The starting design is a 66-residue minibinder that lays two helices against thiamine diphosphokinase from Peptoniphilus.

Target sequence: MKASIVAAGNPIDKDILLKYCKDSFVVCADYGIKNFINLEILPDLIIGDLDSSDEECKKFIEDKKIKLIKLNTRKDFTDSESALSYLIENKYDEITLLSVTGSRLDHTLSNIFLLEKYFDKAKIKIVDNNNEIYYIEEGEYIFSKDNYKYLSIISISDKILLSSQGLSYEVKNSTINRAASLGVSNEIIDEKAKIILHKGKALIIKSKD

Starting binder: QNYSDLSSSEKRKLRAFASYKVDMLAEMLDGMREGNESGSADYSPEEIEMVNEILDYYAEMYRALR

Predicted structure:
Amino acid sequence: MKASIVAAGNPIDKDILLKYCKDSFVVCADYGIKNFINLEILPDLIIGDLDSSDEECKKFIEDKKIKLIKLNTRKDFTDSESALSYLIENKYDEITLLSVTGSRLDHTLSNIFLLEKYFDKAKIKIVDNNNEIYYIEEGEYIFSKDNYKYLSIISISDKILLSSQGLSYEVKNSTINRAASLGVSNEIIDEKAKIILHKGKALIIKSKD
Amino acid sequence: QNYSDLSSSEKRKLRAFASYKVDMLAEMLDGMREGNESGSADYSPEEIEMVNEILDYYAEMYRALR
């Protein structure tokens, strides 16, 4: 089952919002409702505390009769993590995080690391207006080019050992250190890029200008 | 809801979106009811009503955008 979480980061483009919400259960986290106010679509569920919302958001929710679930919010969970945990508990195994980047870097980094935290629980990615972000461990992965230009490989572990295909600069059984920039902004030249992560943990970021 | 500000292209996209949502939510409702009947799930009447109200919203949108 597919789900999407829409949070309060940078506003998401309408076409991207429609693309990911059409065949998924849509959870709006807290102030993420601002992404919907000027659109004809509604979230399927709101998770969070309306007390922190402005009056325009509260009026929209009331006028549209959007259902709100106030979860047993753990103090150590953000609204985005609370929504993610709820969806995983409800057997959603393919989850897209929208509008979780670009406001505050501490929130952005925290949201990116949710991909690692829940790696074994669901297939999770972050999508914003310029990026599609994944976390990977050892294995083989295929990434479609789509409308992206670059693929970046960023080590989370101290080192990674990888092979790659379908990129302008390909590697075979090559080490990338965490601080190295070698894997950043590699151009996607085929319809699909293949990454074999032989050892370690990495972020994969498809991006465009 | 007033759709008069949308272009013809925007109306077609939104109508297709509504169709996808109706189909997905209808399948979800069927699964929820089957789970309750089999005892594999325990969805409340309120949870089922929530999904059904959202389905009705998109069904009305679909009809309005023909």

On the binder's first helix, Phe17 nestles among target Leu18, Cys21, Lys22 and Ile41, while Lys13 and Lys21 form salt bridges with target Asp15 and Asp44, respectively. On the second, Tyr57 and Tyr58 hydrogen-bond to the target backbone at Glu40 and Leu42. All structures and binding changes here are computed predictions, not measurements. Each mutant is compared with the baseline, the best design so far.

Would the Tyr20Glu/Val51Leu mutant bind less well than the starting design? No, it is predicted to bind better, and it becomes the baseline. Binder Glu20 keeps the tyrosine's contact with target Lys22 and adds a salt bridge to it. On the second helix, Leu51 reaches target Phe25, where the shorter valine has no steady contact. Either mutation could account for the gain.

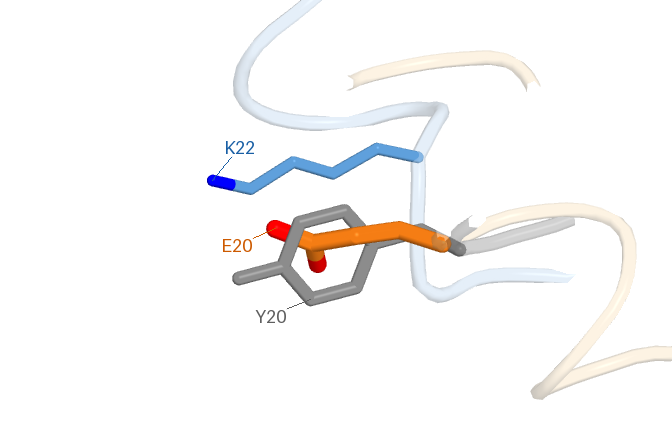
Tyr20Glu beside target Lys22, with the old side chain in gray, the new one in orange and the target in blue. Here and below, any dashes link polar atoms that lie close in one sampled model; a bond that most other predictions lack is treated as absent in the text.

What does Lys21Arg/Tyr58Leu do to affinity? It sharply lowers predicted affinity, so the baseline stays. The mutant cannot be placed reliably on the target. In the baseline, binder Lys21 bonds to target Asp44 and the backbone of Cys21 and Ser24, while Tyr58 touches target Ile41 and bonds to the Leu42 backbone. Arginine may fit poorly despite keeping the charge, and leucine has no hydroxyl to offer.

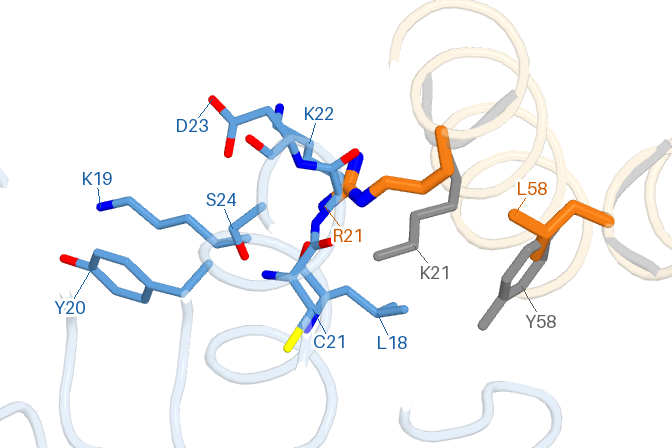
Lys21Arg/Tyr58Leu laid onto the baseline pose, with target residues Leu18 through Ser24.

True or false: with Met24Tyr/Tyr57Arg, the binder no longer binds as well as the baseline? False; predicted binding is about the same, and neither mutation is kept. Binder Tyr24 retains methionine's contacts with target Asp23 and Ser24 and adds a hydrogen bond to the Lys2 backbone. Arg57, however, loses the bond to target Glu40 and only grazes Leu42 and Pro43. A gain and a loss may be cancelling.

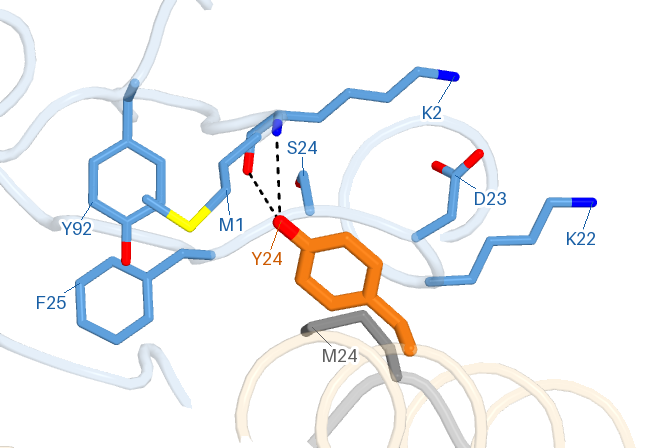
Met24Tyr with target Lys2, Asp23, Ser24 and their neighbors.

Would the Met28Leu mutant bind less well than the baseline? No, it is modelled to bind far better and is carried forward. On the first helix, methionine touches target Phe25 and Tyr92, whereas leucine touches only Phe25. The contacts do not explain so large a gain, though a less flexible hydrophobic side chain may settle against the ring at lower cost.

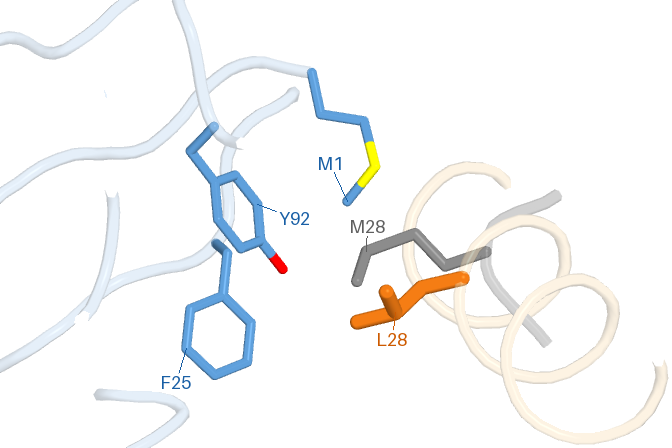
Met28Leu with target Met1, Phe25 and Tyr92.

How does Ile54Val affect affinity? It lowers computed affinity, so isoleucine stays. Binder Ile54, on the second helix, rests against target Asp44, while valine merely brushes Pro43 and Asp44. Shortening the side chain by one carbon probably loosens the fit.

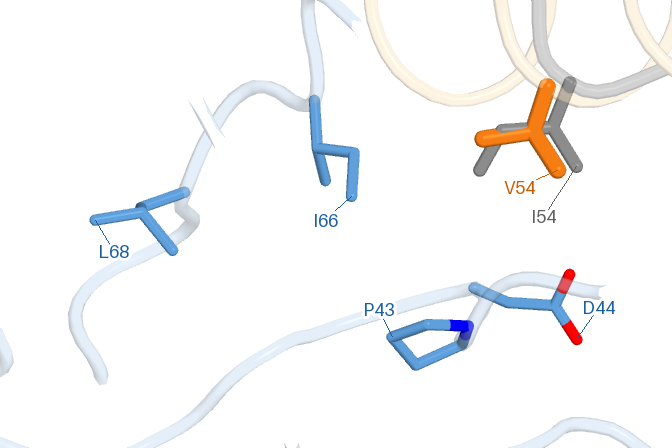
Ile54Val with target Pro43, Asp44, Ile66 and Leu68.

True or false: Phe17Ile/Met24Ile weakens binding? True, by a wide predicted margin, and the baseline stands. No dependable pose emerges. The mutant gives up the binder ring that sits among target Leu18, Cys21, Lys22 and Ile41, along with the methionine beside target Asp23 and Ser24. Isoleucine branches close to the backbone and may lack the reach, but the two effects cannot be separated.

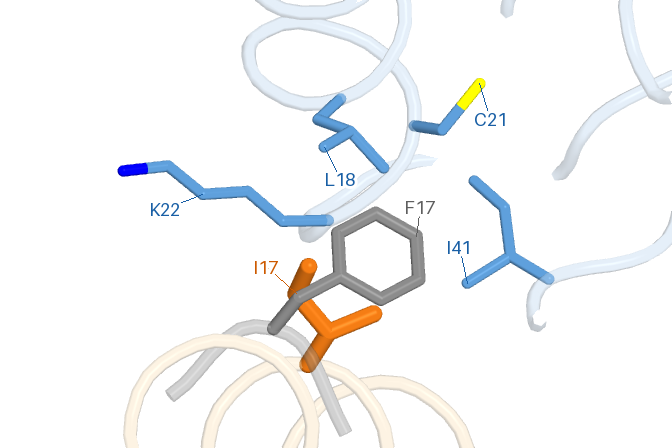
Phe17Ile among target Leu18, Cys21, Lys22 and Ile41.

Would the Met24Phe/Met50Ala mutant bind less well than the baseline? No, it is expected to bind better, and both mutations are kept. Binder Phe24 still meets target Asp23 and Ser24 but also covers Met1 and Phe25, and binder Leu28 now reaches Met1 too. Ala50 keeps methionine's contact with target Lys67. Broader hydrophobic coverage is a plausible cause, although neither mutation is tested alone.

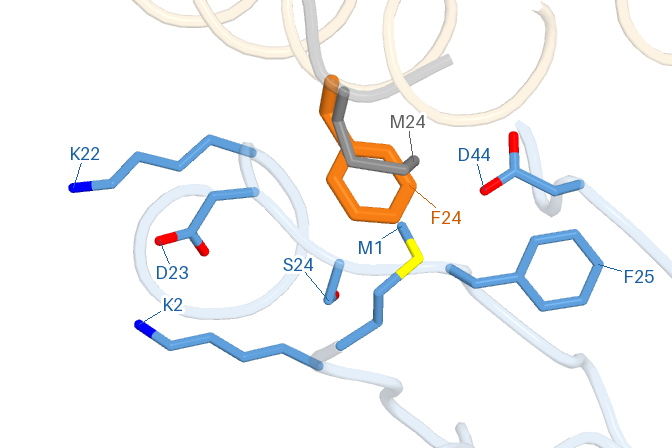
Met24Phe with target Met1, Asp23, Ser24, Phe25 and nearby residues.

What does Lys13Glu/Phe24Tyr do to affinity? It lowers predicted affinity and is set aside. Reversing the charge at binder position 13 trades the salt bridge with target Asp15 for a contact with Leu18. Tyr24 preserves the ring's contacts and adds hydrogen bonds to the target backbone at Lys2 and Phe25. The lost charge pair seems the likelier cause, though removing the new hydroxyl from water may also carry a cost.

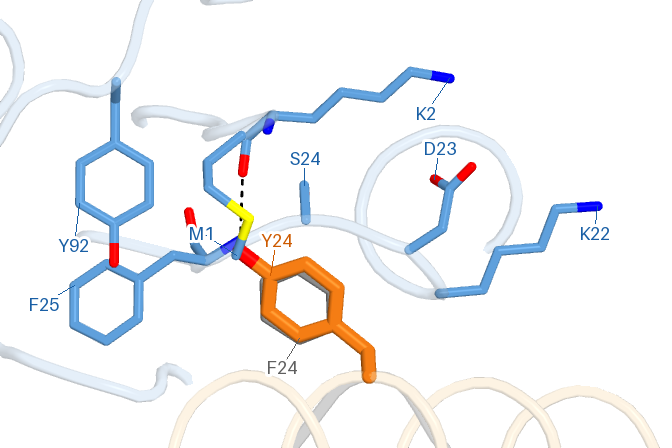
Phe24Tyr with target Met1, Lys2, Asp23, Ser24 and Phe25.

True or false: with Leu28Gln/Tyr57Phe, binding falls below the baseline? True, modelled binding is weaker, and the baseline is unchanged. Binder Gln28 hydrogen-bonds to target Tyr92 but abandons leucine's contacts with Met1 and Phe25. Phe57 stays against target Leu42 but, lacking a hydroxyl, loses the bond to the Glu40 backbone. Both losses may contribute.

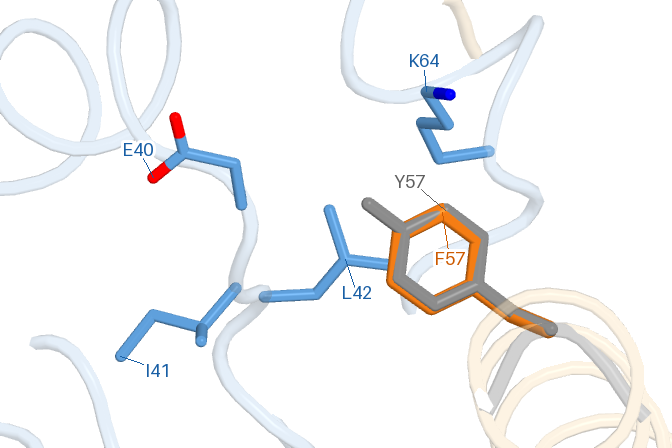
Tyr57Phe with target Glu40, Ile41, Leu42 and Lys64.

Would the Glu46Asp/Leu51Met mutant bind less well than the baseline? Yes, far less well in the prediction, so it is dropped. The binder adopts a different pose. Its Asp46 loses glutamate's faint contact with target Lys67, and Met51 meets target Glu89 instead of Phe25. Leucine at 51 may help hold the binder in place, but the contacts do not show which mutation drives the move.

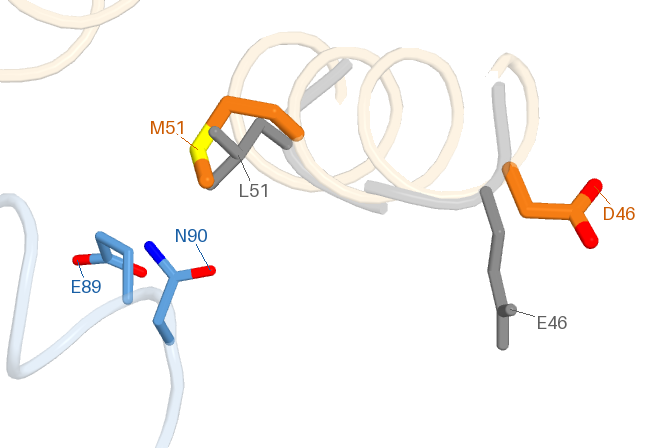
Glu46Asp/Leu51Met near target Glu89 and Asn90, with the old binder laid onto the new pose.

How does Leu25Phe/Tyr57Trp change affinity? It greatly reduces computed affinity and is not kept. Binder Leu25 only skims target Asp44, whereas its replacement presses against both Asp44 and the target's own Phe25. Binder Leu28 and Leu51 lose their hold on that target ring, suggesting that the newcomer crowds them out. Trp57 still touches target Leu42 but loses tyrosine's contact and backbone bond with Glu40.

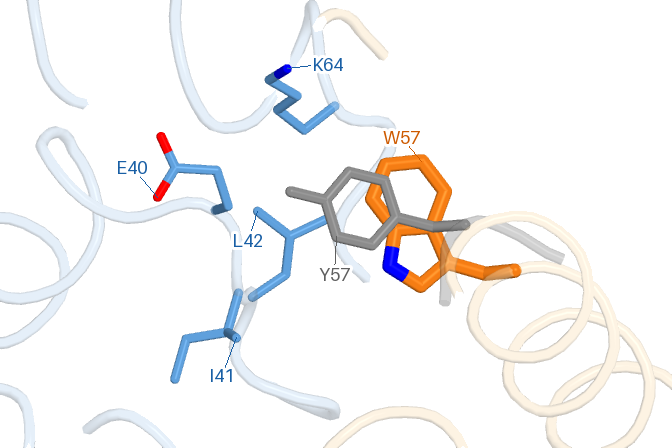
Tyr57Trp with target Glu40, Ile41, Leu42 and Lys64.

True or false: the Lys21Gln/Leu28Gln mutant no longer matches the baseline? True; it is predicted to bind far less well and is discarded. Its position on the target is uncertain. Neutral glutamine cannot reproduce the salt bridge from binder Lys21 to target Asp44, nor is it hydrophobic like the leucine facing target Met1 and Phe25. Leu28Gln appears earlier in a milder loss, which points toward Lys21, although its partner mutation differs there.

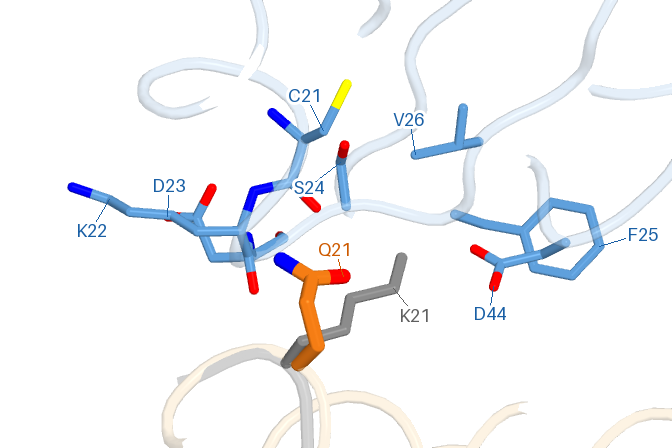
Lys21Gln laid onto the baseline pose, with target Cys21 through Val26 and Asp44.

Would the Tyr58Arg mutant bind less well than the baseline? Yes, it is expected to bind much more weakly, so tyrosine stays. Binder Tyr58 lies against target Ile41 and bonds to the Leu42 backbone; arginine instead lies against Leu42 and bonds to the Pro43 backbone. Neighboring binder Tyr57 also loses its bond to target Glu40. A long, charged side chain apparently cannot preserve the arrangement that the ring supports.

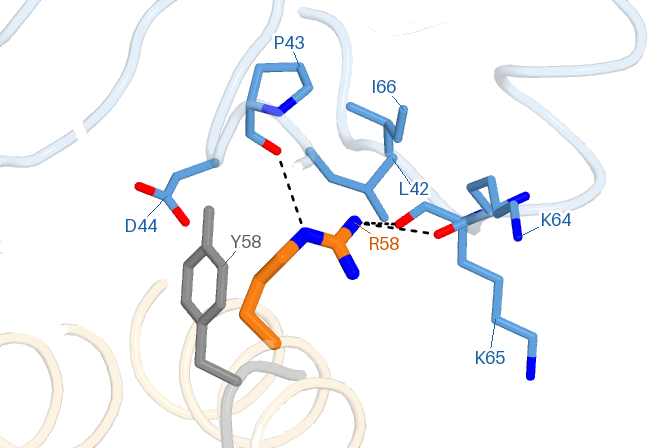
Tyr58Arg near target Leu42, Pro43, Asp44 and Lys64, with the old binder laid onto the new pose.

What does Phe24Trp/Leu25Lys do to affinity? It lowers predicted affinity steeply, and the baseline holds. Binder Trp24 keeps phenylalanine's contacts and adds a bond to the target Asp23 backbone, while Lys25 turns a glancing contact with target Asp44 into a salt bridge. These gains do not explain the drop. Binder Lys21 does lose its backbone bond with target Lys22, so the added bulk or charge may disturb its seating.

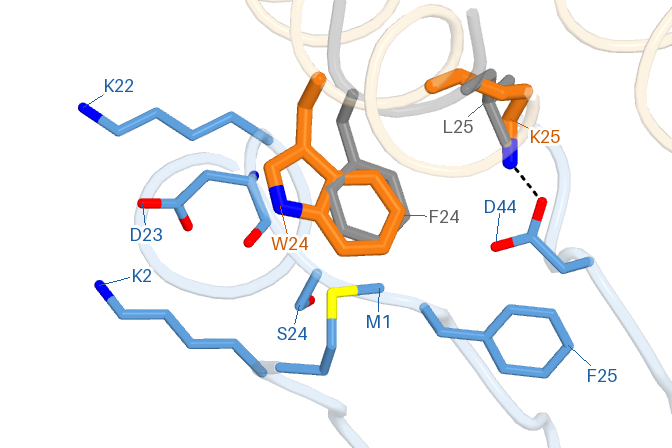
Phe24Trp/Leu25Lys with target Met1, Lys22 through Phe25, and Asp44.

True or false: with Tyr58Thr, the binder holds the target less well? True, modelled binding is far weaker, and the mutation is rejected. No trustworthy pose is found. Threonine has a hydroxyl but is probably too short to reach the target Leu42 backbone or cover Ile41 as tyrosine does. Together with the leucine and arginine mutants, this suggests that tyrosine's shape and reach matter.

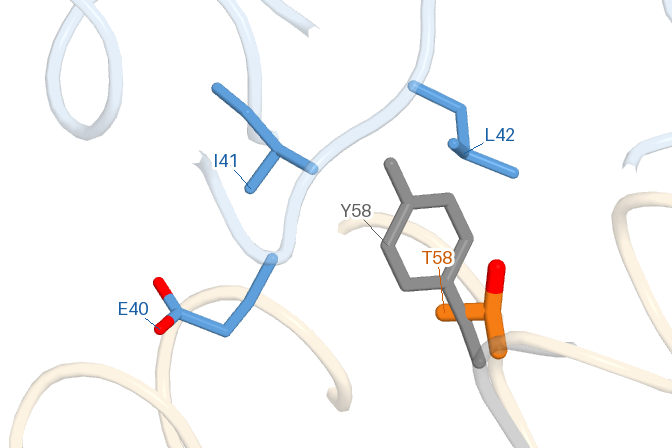
Tyr58Thr laid onto the baseline pose, with target Glu40, Ile41 and Leu42.

Would the Phe24Asn/Leu25Tyr mutant bind less well than the baseline? Yes, predicted binding is much weaker, and neither mutation is kept. Binder Asn24 gives up the ring's coverage of target Met1 and Phe25 and scarcely reaches Lys22 and Asp23. Tyr25 hydrogen-bonds to target Asp44, but the pose shifts and binder Glu20 loses its salt bridge with target Lys22. The new bond seems a poor exchange for those losses.

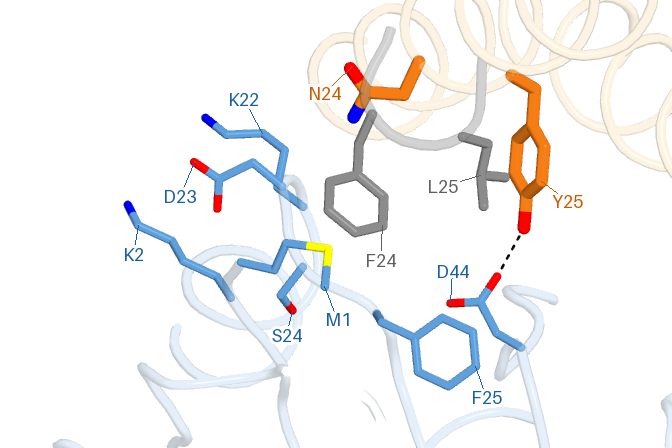
Phe24Asn/Leu25Tyr with target Met1, Lys22 through Phe25, and Asp44.

The best design overall carries Tyr20Glu/Met24Phe/Met28Leu/Met50Ala/Val51Leu. It is predicted to bind far better than the starting design, and its interface is modelled with confidence.

Final binder: QNYSDLSSSEKRKLRAFASEKVDFLAELLDGMREGNESGSADYSPEEIEALNEILDYYAEMYRALR

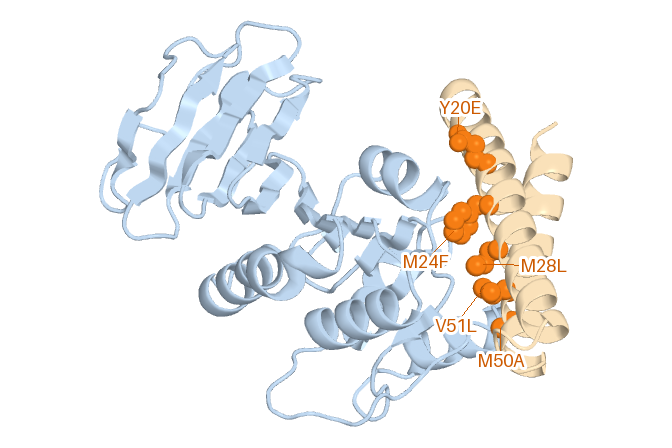
The whole final complex, with the target in pale blue, the binder in pale orange and side chains that differ from the start as orange spheres.

Against this target, the predictions favor hydrophobic side chains around target Met1 and Phe25: phenylalanine at binder position 24 and leucines at 28 and 51, with the clearest evidence for Leu28. They also favor complementary charges, with binder Lys13, Glu20 and Lys21 facing target Asp15, Lys22 and Asp44. Binder Phe17 supplies a ring between target Leu18 and Ile41, Ile54 supplies bulk against target Asp44, and Tyr57 and Tyr58 bond to the target backbone at Glu40 and Leu42. Single mutations support Ile54 and especially Tyr58, while the other preferences rest on paired changes. Alanine appears sufficient at position 50.

The predictions argue against replacing binder Tyr58, shortening Ile54, or disturbing Phe17 and the lysines at 13 and 21. They also disfavor the mutants with a polar amide at 24 or 28, or with an aromatic ring or lysine at 25. An extra hydrogen bond or salt bridge is not expected to help when it costs the binder its existing packing and backbone bonds.